The target is acylphosphatase.

Target sequence: MTEQRTVLFRGHVQGVGFRATTSRIAAGLAVSGTVRNLPDGRVELVAEGEPEELNELLRQVRDHFPTHISKCETTTSPPTGEHDRFTIRY

Starting antibody Fv, with its heavy chain (HC) and light chain (LC) each numbered sequentially: VH: QITLKESGPTLVKPTQTLTLTCTVSGFSLTSSSVNWIRQPPGKALEWLGVIYGDGDKDYNAAFMSRLTITKDNSKNQVVLTMNNMDPVDTATYYCAREVVDEDDSWFMYWGQGTLVTVSS VL: DIQMTQSPSSLSASVGDRVTITCKASQDIYGLLAWYQQKPGKAPKLLIYDASTRDTGVPDRFSGSGYGTDFTFTISSLQPEDIATYFCQQNWSLPLTFGQGTKLEIK

Predicted starting complex, target first:
Amino acid sequence: MTEQRTVLFRGHVQGVGFRATTSRIAAGLAVSGTVRNLPDGRVELVAEGEPEELNELLRQVRDHFPTHISKCETTTSPPTGEHDRFTIRY
Amino acid sequence: QITLKESGPTLVKPTQTLTLTCTVSGFSLTSSSVNWIRQPPGKALEWLGVIYGDGDKDYNAAFMSRLTITKDNSKNQVVLTMNNMDPVDTATYYCAREVVDEDDSWFMYWGQGTLVTVSS
Amino acid sequence: DIQMTQSPSSLSASVGDRVTITCKASQDIYGLLAWYQQKPGKAPKLLIYDASTRDTGVPDRFSGSGYGTDFTFTISSLQPEDIATYFCQQNWSLPLTFGQGTKLEIK
């Protein structure tokens, strides 16, 4: 039951290794998608996988950055199609 | 070519509200964060807060009850408002741009600073 | 809050000397540390970011090292124009915090 989550992270999330850490965590999970810095200071994570894999991705990200994330907005949607890896987008 | 400049009153009385304006050039406020930082005479720098490109803000908890940061993207202005000024708030106030590159985190472009004296 | 502790508070050295300043963080800040130079009446100037990367135009004699909690800033051969106060800043966690500074003088 694959789904897509789009997560917008707010706070002190750019310039602290957020994208690199998220990508490393994702590489150990059965997820695909992207992470990128938005021009307005937010970080956008788009991830696809089974709900339990997506939950684990987010849990590990929050554990690494427990004081950095001030707000988080999540949208769940149907998967968009073929995804073979997790990448950093620019 | 990137510049920031602080302006506003240089003398305020205790209990008054301080309003400082940071005017920026060479970058867009919708795609950069601007920080406010102060330096009391002879003391360490103190970070006050930041306004992000999307208009969200973070404040130092020590100042949060009396501090407001706002901006006008079209006028290239970031405004610091600090209520209930006290002589211990006498400091040089700076605005500074935080620049975040893809895998690098840095750097600060600083305004020249403005000394604000709080006394009767 | 992460406390940044600099040593020494001041030092005097001769032109050509190697100068070393240390900065300790009260908790892990990884490599997210910057070093600044500040001359009297002027805004701080960034010298080193990411603990060890020189900003554009910063002379080779300035260097930094460290990771985690212990950081070192070095001037390999002191020049007369290096008289200033130097301080570190952590960028890991808000509030951003600064060392108290090291005042450098020429003997």

Every structure and binding effect described here was computed, and none was measured.

The first mutant, LC W92P in CDR-L3, was predicted to be unfavorable for binding. Neither it nor the starting design could be placed reliably on the target, so there were no contacts to explain the result. In general, proline in place of tryptophan removes a broad aromatic surface and restricts the backbone. The starting design remained the template, the best design so far and the basis for the next swap.

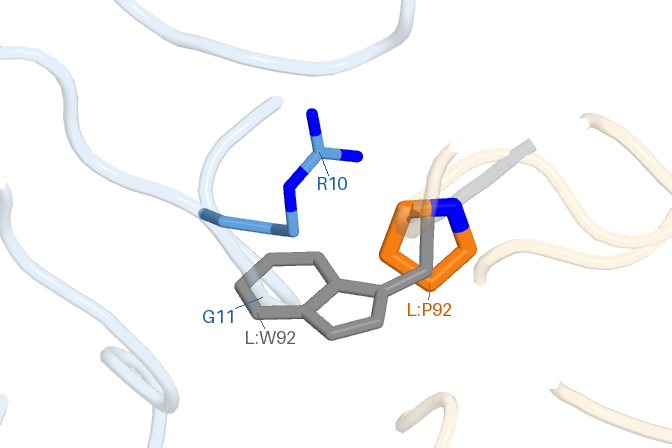
LC W92P near target R10 and G11, with the old binder laid onto the new pose, the old side chain in gray, the new one in orange and target residues in blue. Here and below, any dashes link polar atoms that lie close in one sampled model; a bond that most other predictions lack is treated as absent in the text.

The predicted effect of HC G53N, in CDR-H2, was weaker binding. Again, the placement was too uncertain before and after the swap for contacts to offer a reason. Glycine can adopt backbone angles that are costly for most residues, so the loop may have needed that freedom. The swap was dropped.

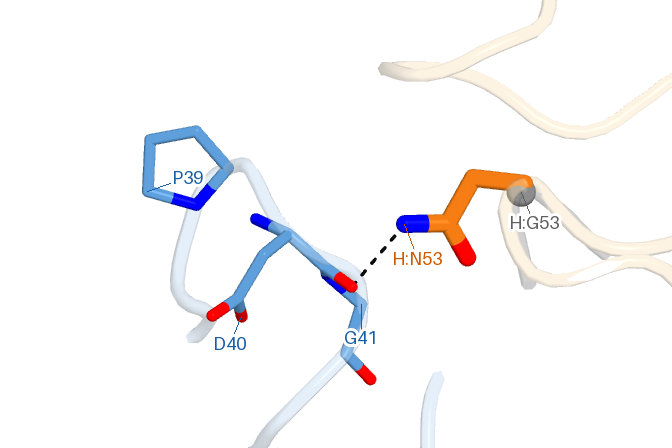
HC G53N near target P39, D40 and G41, with the old binder laid onto the new pose.

With HC V100I, in CDR-H3, the modelled grip on the target was far tighter than before. The antibody now settled into a well-defined position, with HC I100 resting against target Q14, a loop residue. Isoleucine keeps valine's branched, nonpolar character and reaches one carbon further, which may have let it meet the aliphatic part of the glutamine. With no dependable structure for the valine version, that explanation was tentative. This mutant became the template.

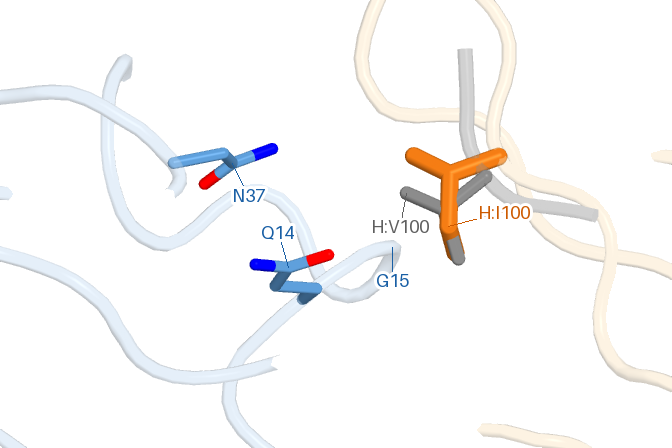
HC V100I beside target Q14, G15 and N37.

HC Y52W, in CDR-H2, was computed to be strongly unfavorable for binding. The tyrosine had lain against target G11, whereas the tryptophan mutant had no clear binding position at all. Because glycine lacks a side chain, a ring can approach its backbone closely, and the larger indole probably did not fit the same space. The template kept its tyrosine.

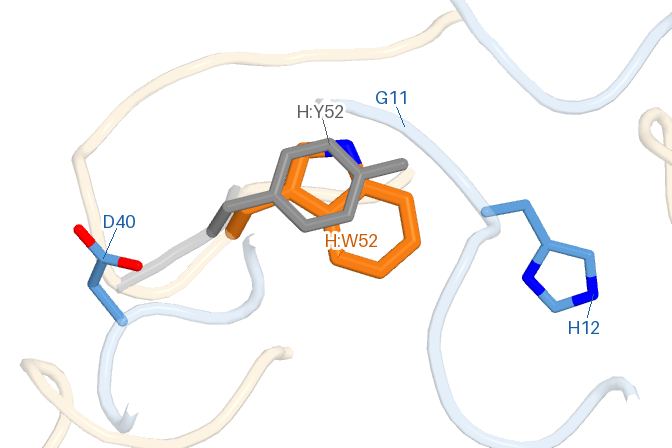
HC Y52W with target G11, H12 and D40.

The expected effect of HC D104Y, in CDR-H3, was that binding weakened. The aspartate had hydrogen-bonded to the backbone of target G15, G17 and F18 while fitting against target G15 and R19. Here a loop runs into a helix, an arrangement that often exposes backbone NH groups well suited to a carboxylate. Tyrosine only grazed target G15, and HC W106 lost its own contact with that glycine. HC D103 gained backbone hydrogen bonds to target V16 and G17, along with packing against the latter, but these apparently did not make up the loss. The swap was not kept.

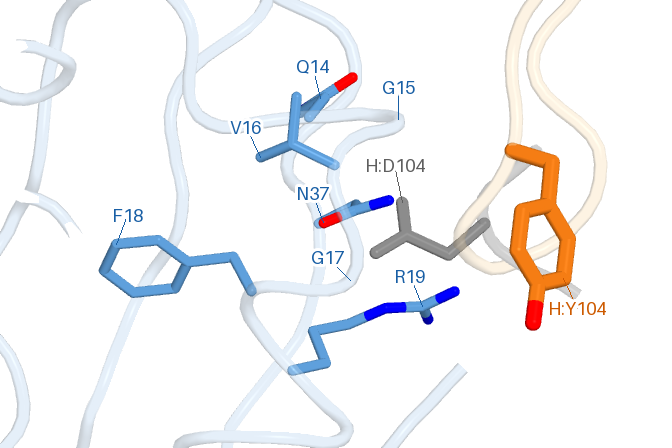
HC D104Y beside the target stretch from Q14 to R19 and target N37.

The HC D103G mutant, also altered in CDR-H3, had a far tighter predicted grip than the template. The position itself only brushed target R19, both as aspartate and as glycine. The differences lay elsewhere: HC Y52 gained a hydrogen bond to the backbone of target H12, and HC D104 gained one to target N37 while giving up its bond to the backbone of target F18. Glycine may have let the loop settle differently, or eased crowding of negative charge in this acidic stretch. The swap joined HC V100I in the template.

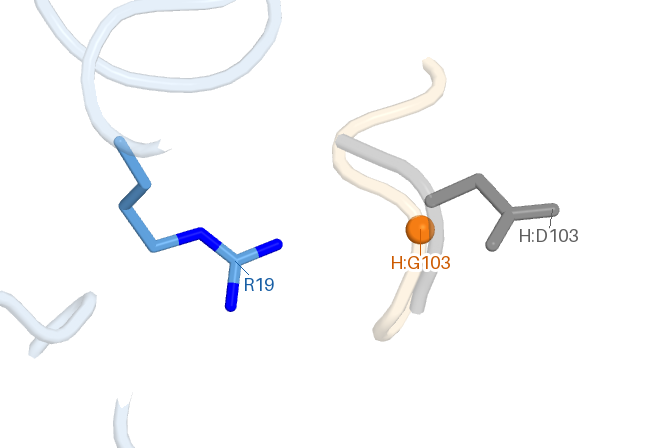
HC D103G next to target R19.

HC F107K, near the end of CDR-H3, was predicted to be favorable for binding. Neither phenylalanine nor lysine made lasting contact with the target, so the contacts did not explain the gain. An indirect effect on the shape or net charge of the loop was possible. The template now carried HC V100I, D103G and F107K.

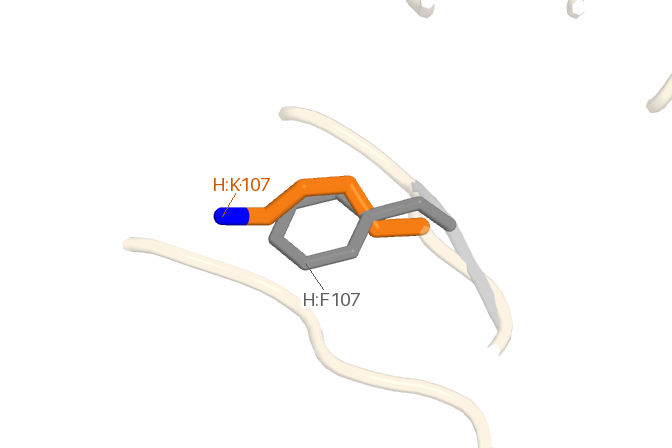
HC F107K, with no target residue near enough to be drawn.

HC G103D put the original aspartate back, and its expected effect was binding neither stronger nor weaker. Either residue made only glancing contact with target R19. The large earlier benefit of glycine therefore seemed to depend on its surroundings. Perhaps HC K107, acquired in between, relieved the same excess of negative charge, though the contacts did not establish this. Glycine stayed in the template.

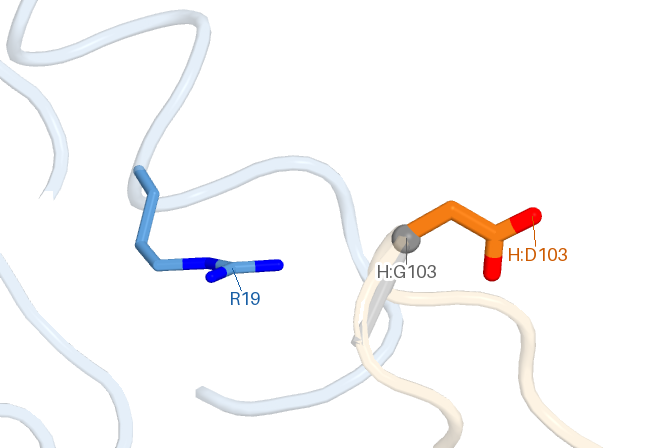
HC G103D next to target R19.

When HC D104Y was made on this newer template, the computed grip was far looser than before. The aspartate had nestled against target G15 and hydrogen-bonded to target N37 and to the backbone of target G15 and G17. With tyrosine, the antibody could no longer be positioned with confidence. A bulky, neutral ring presumably could not stand in for a compact carboxylate, and the swap was again discarded.

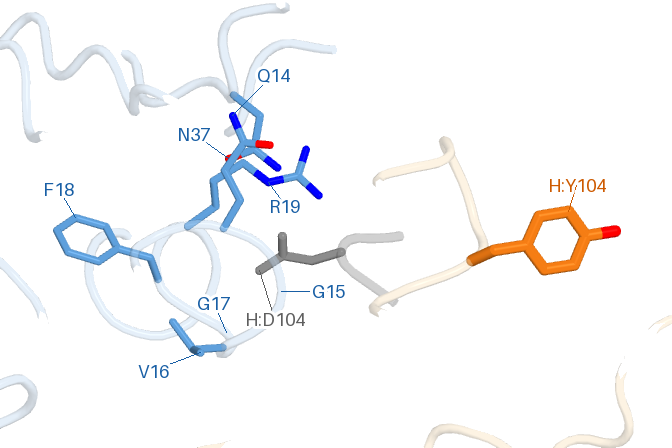
HC D104Y with target Q14 to R19 and N37, the mutant laid onto the earlier design's pose.

HC D54R, in CDR-H2, came out about neutral for predicted binding. The aspartate had formed a salt bridge with target R10 but also sat against the like-charged target D40. Arginine reversed that compromise, lying against target R10, D40 and R42 with its positive charge close to both arginines. The backbone-to-backbone hydrogen bond with target D40 survived. Meanwhile, HC D56 took up a salt bridge with target R10, and HC D58 replaced it as the hydrogen-bond partner of target S70. This patch of mixed charge seemed to accommodate either sign, helped by the neighboring aspartates. The template was unchanged.

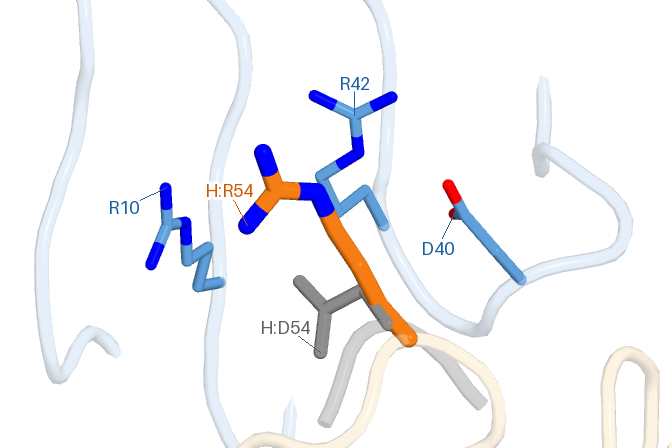
HC D54R among target R10, D40 and R42.

The predicted effect of HC D104T was much weaker binding. Where aspartate had bonded to target N37 and the backbone of target G15 and G17, threonine left the complex without a reliable arrangement. Threonine is small and polar, so bulk alone could not account for the losses at this position. Together with the tyrosine mutants, this suggested that the site needed the charge and geometry of the carboxylate. Aspartate was retained.

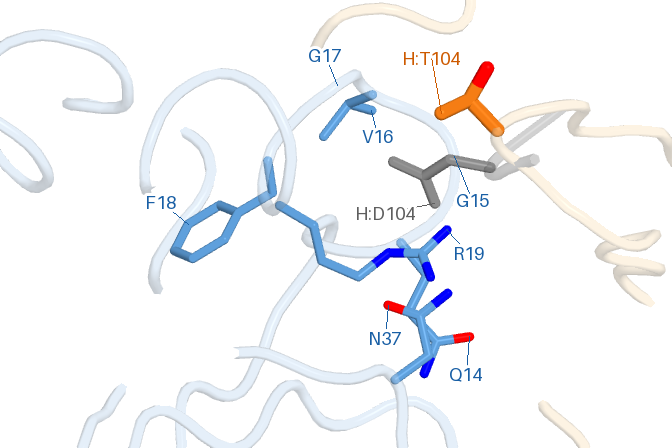
HC D104T beside target Q14 to R19 and N37.

The modelled grip of the LC L32A mutant, changed in CDR-L1, was looser than the template's. Leucine had pressed against target V16, while alanine made no consistent contact, probably because a methyl group was too short to cover that nonpolar side chain. Elsewhere, HC D104 regained its hydrogen bond to the backbone of target F18, and HC D56 lost its bond to target S70. Leucine stayed.

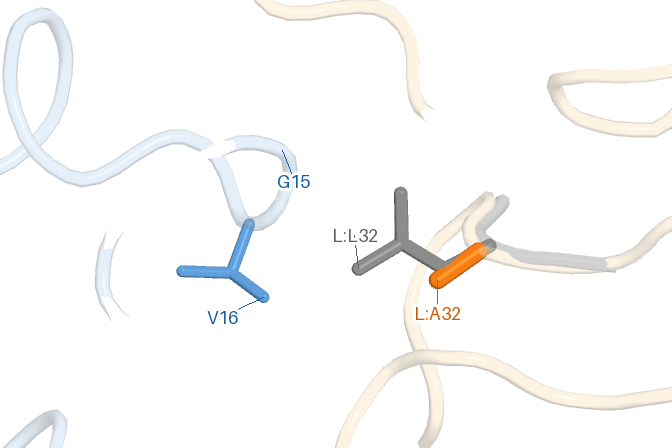
LC L32A facing target G15 and V16.

HC D101K, in CDR-H3, was computed to be unfavorable for binding. The aspartate had lightly touched target R19, and the lysine found no steady partner on the target. HC D104 gained a salt bridge with target R19 and a hydrogen bond to the backbone of target F18, while HC D56 traded its bond to target S70 for packing against target R10. These mixed changes gave no clear explanation, although a positive charge may have been less welcome near target R19. Making this loop more positive was evidently not helpful everywhere, and the swap was left out.

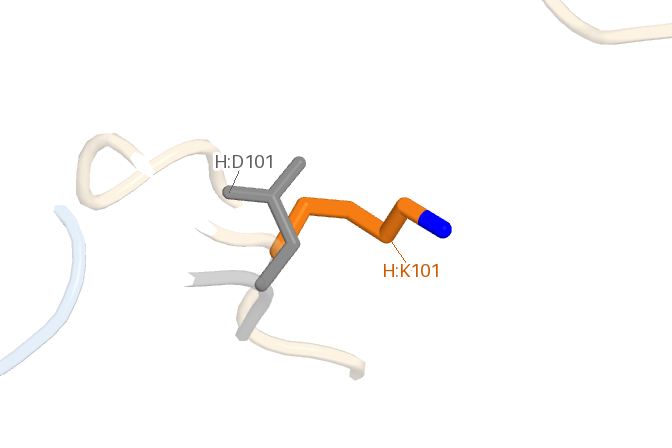
HC D101K, with no target residue close enough to appear.

The expected effect of HC W106Y, in CDR-H3, was to leave binding about as strong as it had been. Both rings lay against target G15. A flat aromatic face seemed sufficient to cover this piece of backbone, with little added by tryptophan's greater size. The template kept tryptophan.

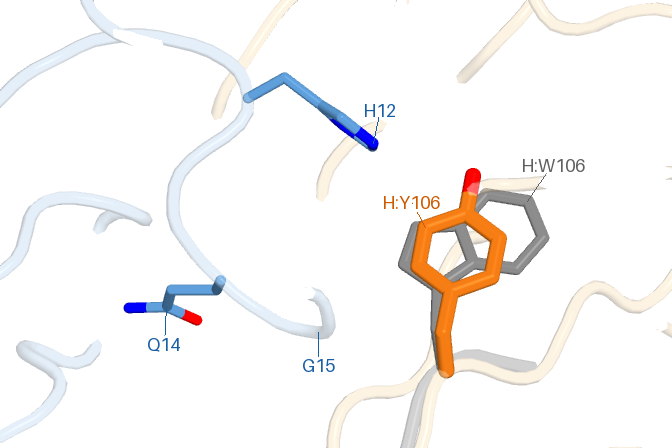
HC W106Y with target H12, Q14 and G15.

With HC D58E, in CDR-H2, the predicted grip was not appreciably tighter or looser. Aspartate had skimmed target G11, H12 and S70, and glutamate still skimmed target G11 and S70. HC Y52 picked up a hydrogen bond to the backbone of target G11, without evident benefit. This lightly engaged position apparently had room for a longer side chain of the same charge. The swap was not carried forward.

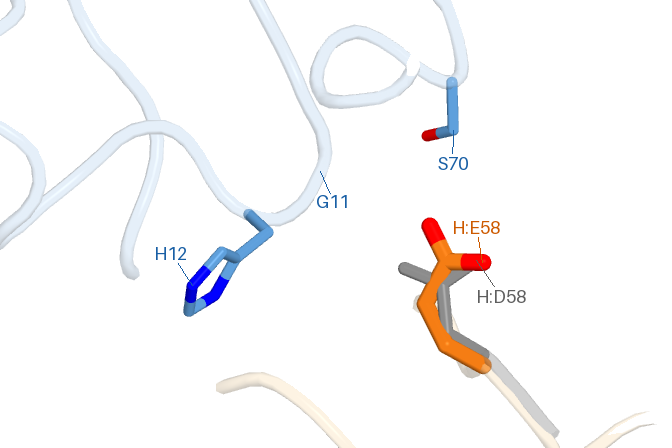
HC D58E near target G11, H12 and S70.

LC W92Y, in CDR-L3, was predicted to be highly unfavorable for binding. Tryptophan had spanned target V16, F65 and H68, and its backbone had hydrogen-bonded to that histidine. Tyrosine preserved the bond and the packing at target H68 but lost target V16 and F65. The broad indole was probably needed to bridge these residues from separate target loops. The same substitution had been tolerated at HC W106, where the ring had only a glycine to cover. Here it was rejected.

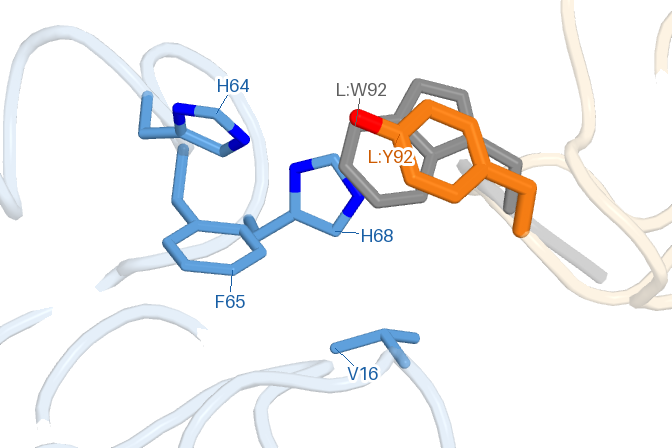
LC W92Y among target V16, H64, F65 and H68.

The best design overall carried HC V100I, D103G and F107K, all in CDR-H3, with the LC unchanged. It had a confidently modelled interface and was predicted to bind far better than the starting design.

Its sequence: VH: QITLKESGPTLVKPTQTLTLTCTVSGFSLTSSSVNWIRQPPGKALEWLGVIYGDGDKDYNAAFMSRLTITKDNSKNQVVLTMNNMDPVDTATYYCAREVIDEGDSWKMYWGQGTLVTVSS VL: DIQMTQSPSSLSASVGDRVTITCKASQDIYGLLAWYQQKPGKAPKLLIYDASTRDTGVPDRFSGSGYGTDFTFTISSLQPEDIATYFCQQNWSLPLTFGQGTKLEIK

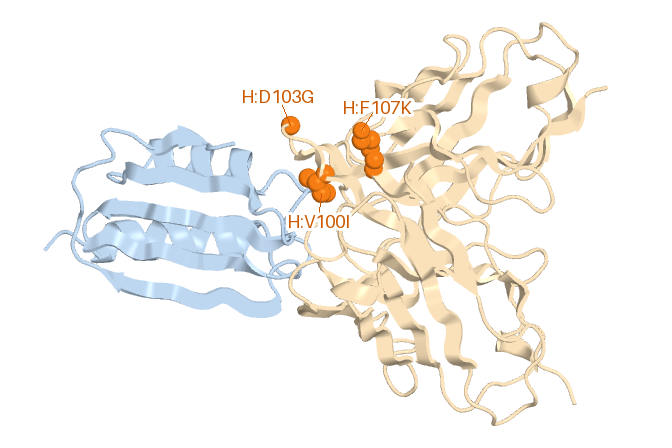
The whole final complex, with the target in pale blue, the binder in pale orange and side chains that differ from the start as orange spheres.

Taken together, the predictions favored a binder that enclosed the target loop from G11 to G17. They called for aspartate at HC 104 to hydrogen-bond to that loop's backbone and to target N37, and for isoleucine at HC 100 against target Q14. Around target V16 they favored substantial nonpolar side chains: leucine at LC 32 and tryptophan at LC 92, which also reached target F65 and H68. Aromatic rings suited the target's glycines, with tyrosine at HC 52 over G11 and either tryptophan or tyrosine at HC 106 over G15. Glycine was preferred at HC 53, whose backbone bonded to that of target D40 in the best design. Lysine at HC 107 and glycine at HC 103 appeared to help indirectly, though the glycine mattered little once the lysine was present. HC 54 tolerated a charge reversal, and HC 58 a longer acid. The changes to avoid, by these predictions, were removing the carboxylate at HC 104, enlarging the ring at HC 52, shrinking LC 32 or LC 92, and placing asparagine at HC 53 or lysine at HC 101.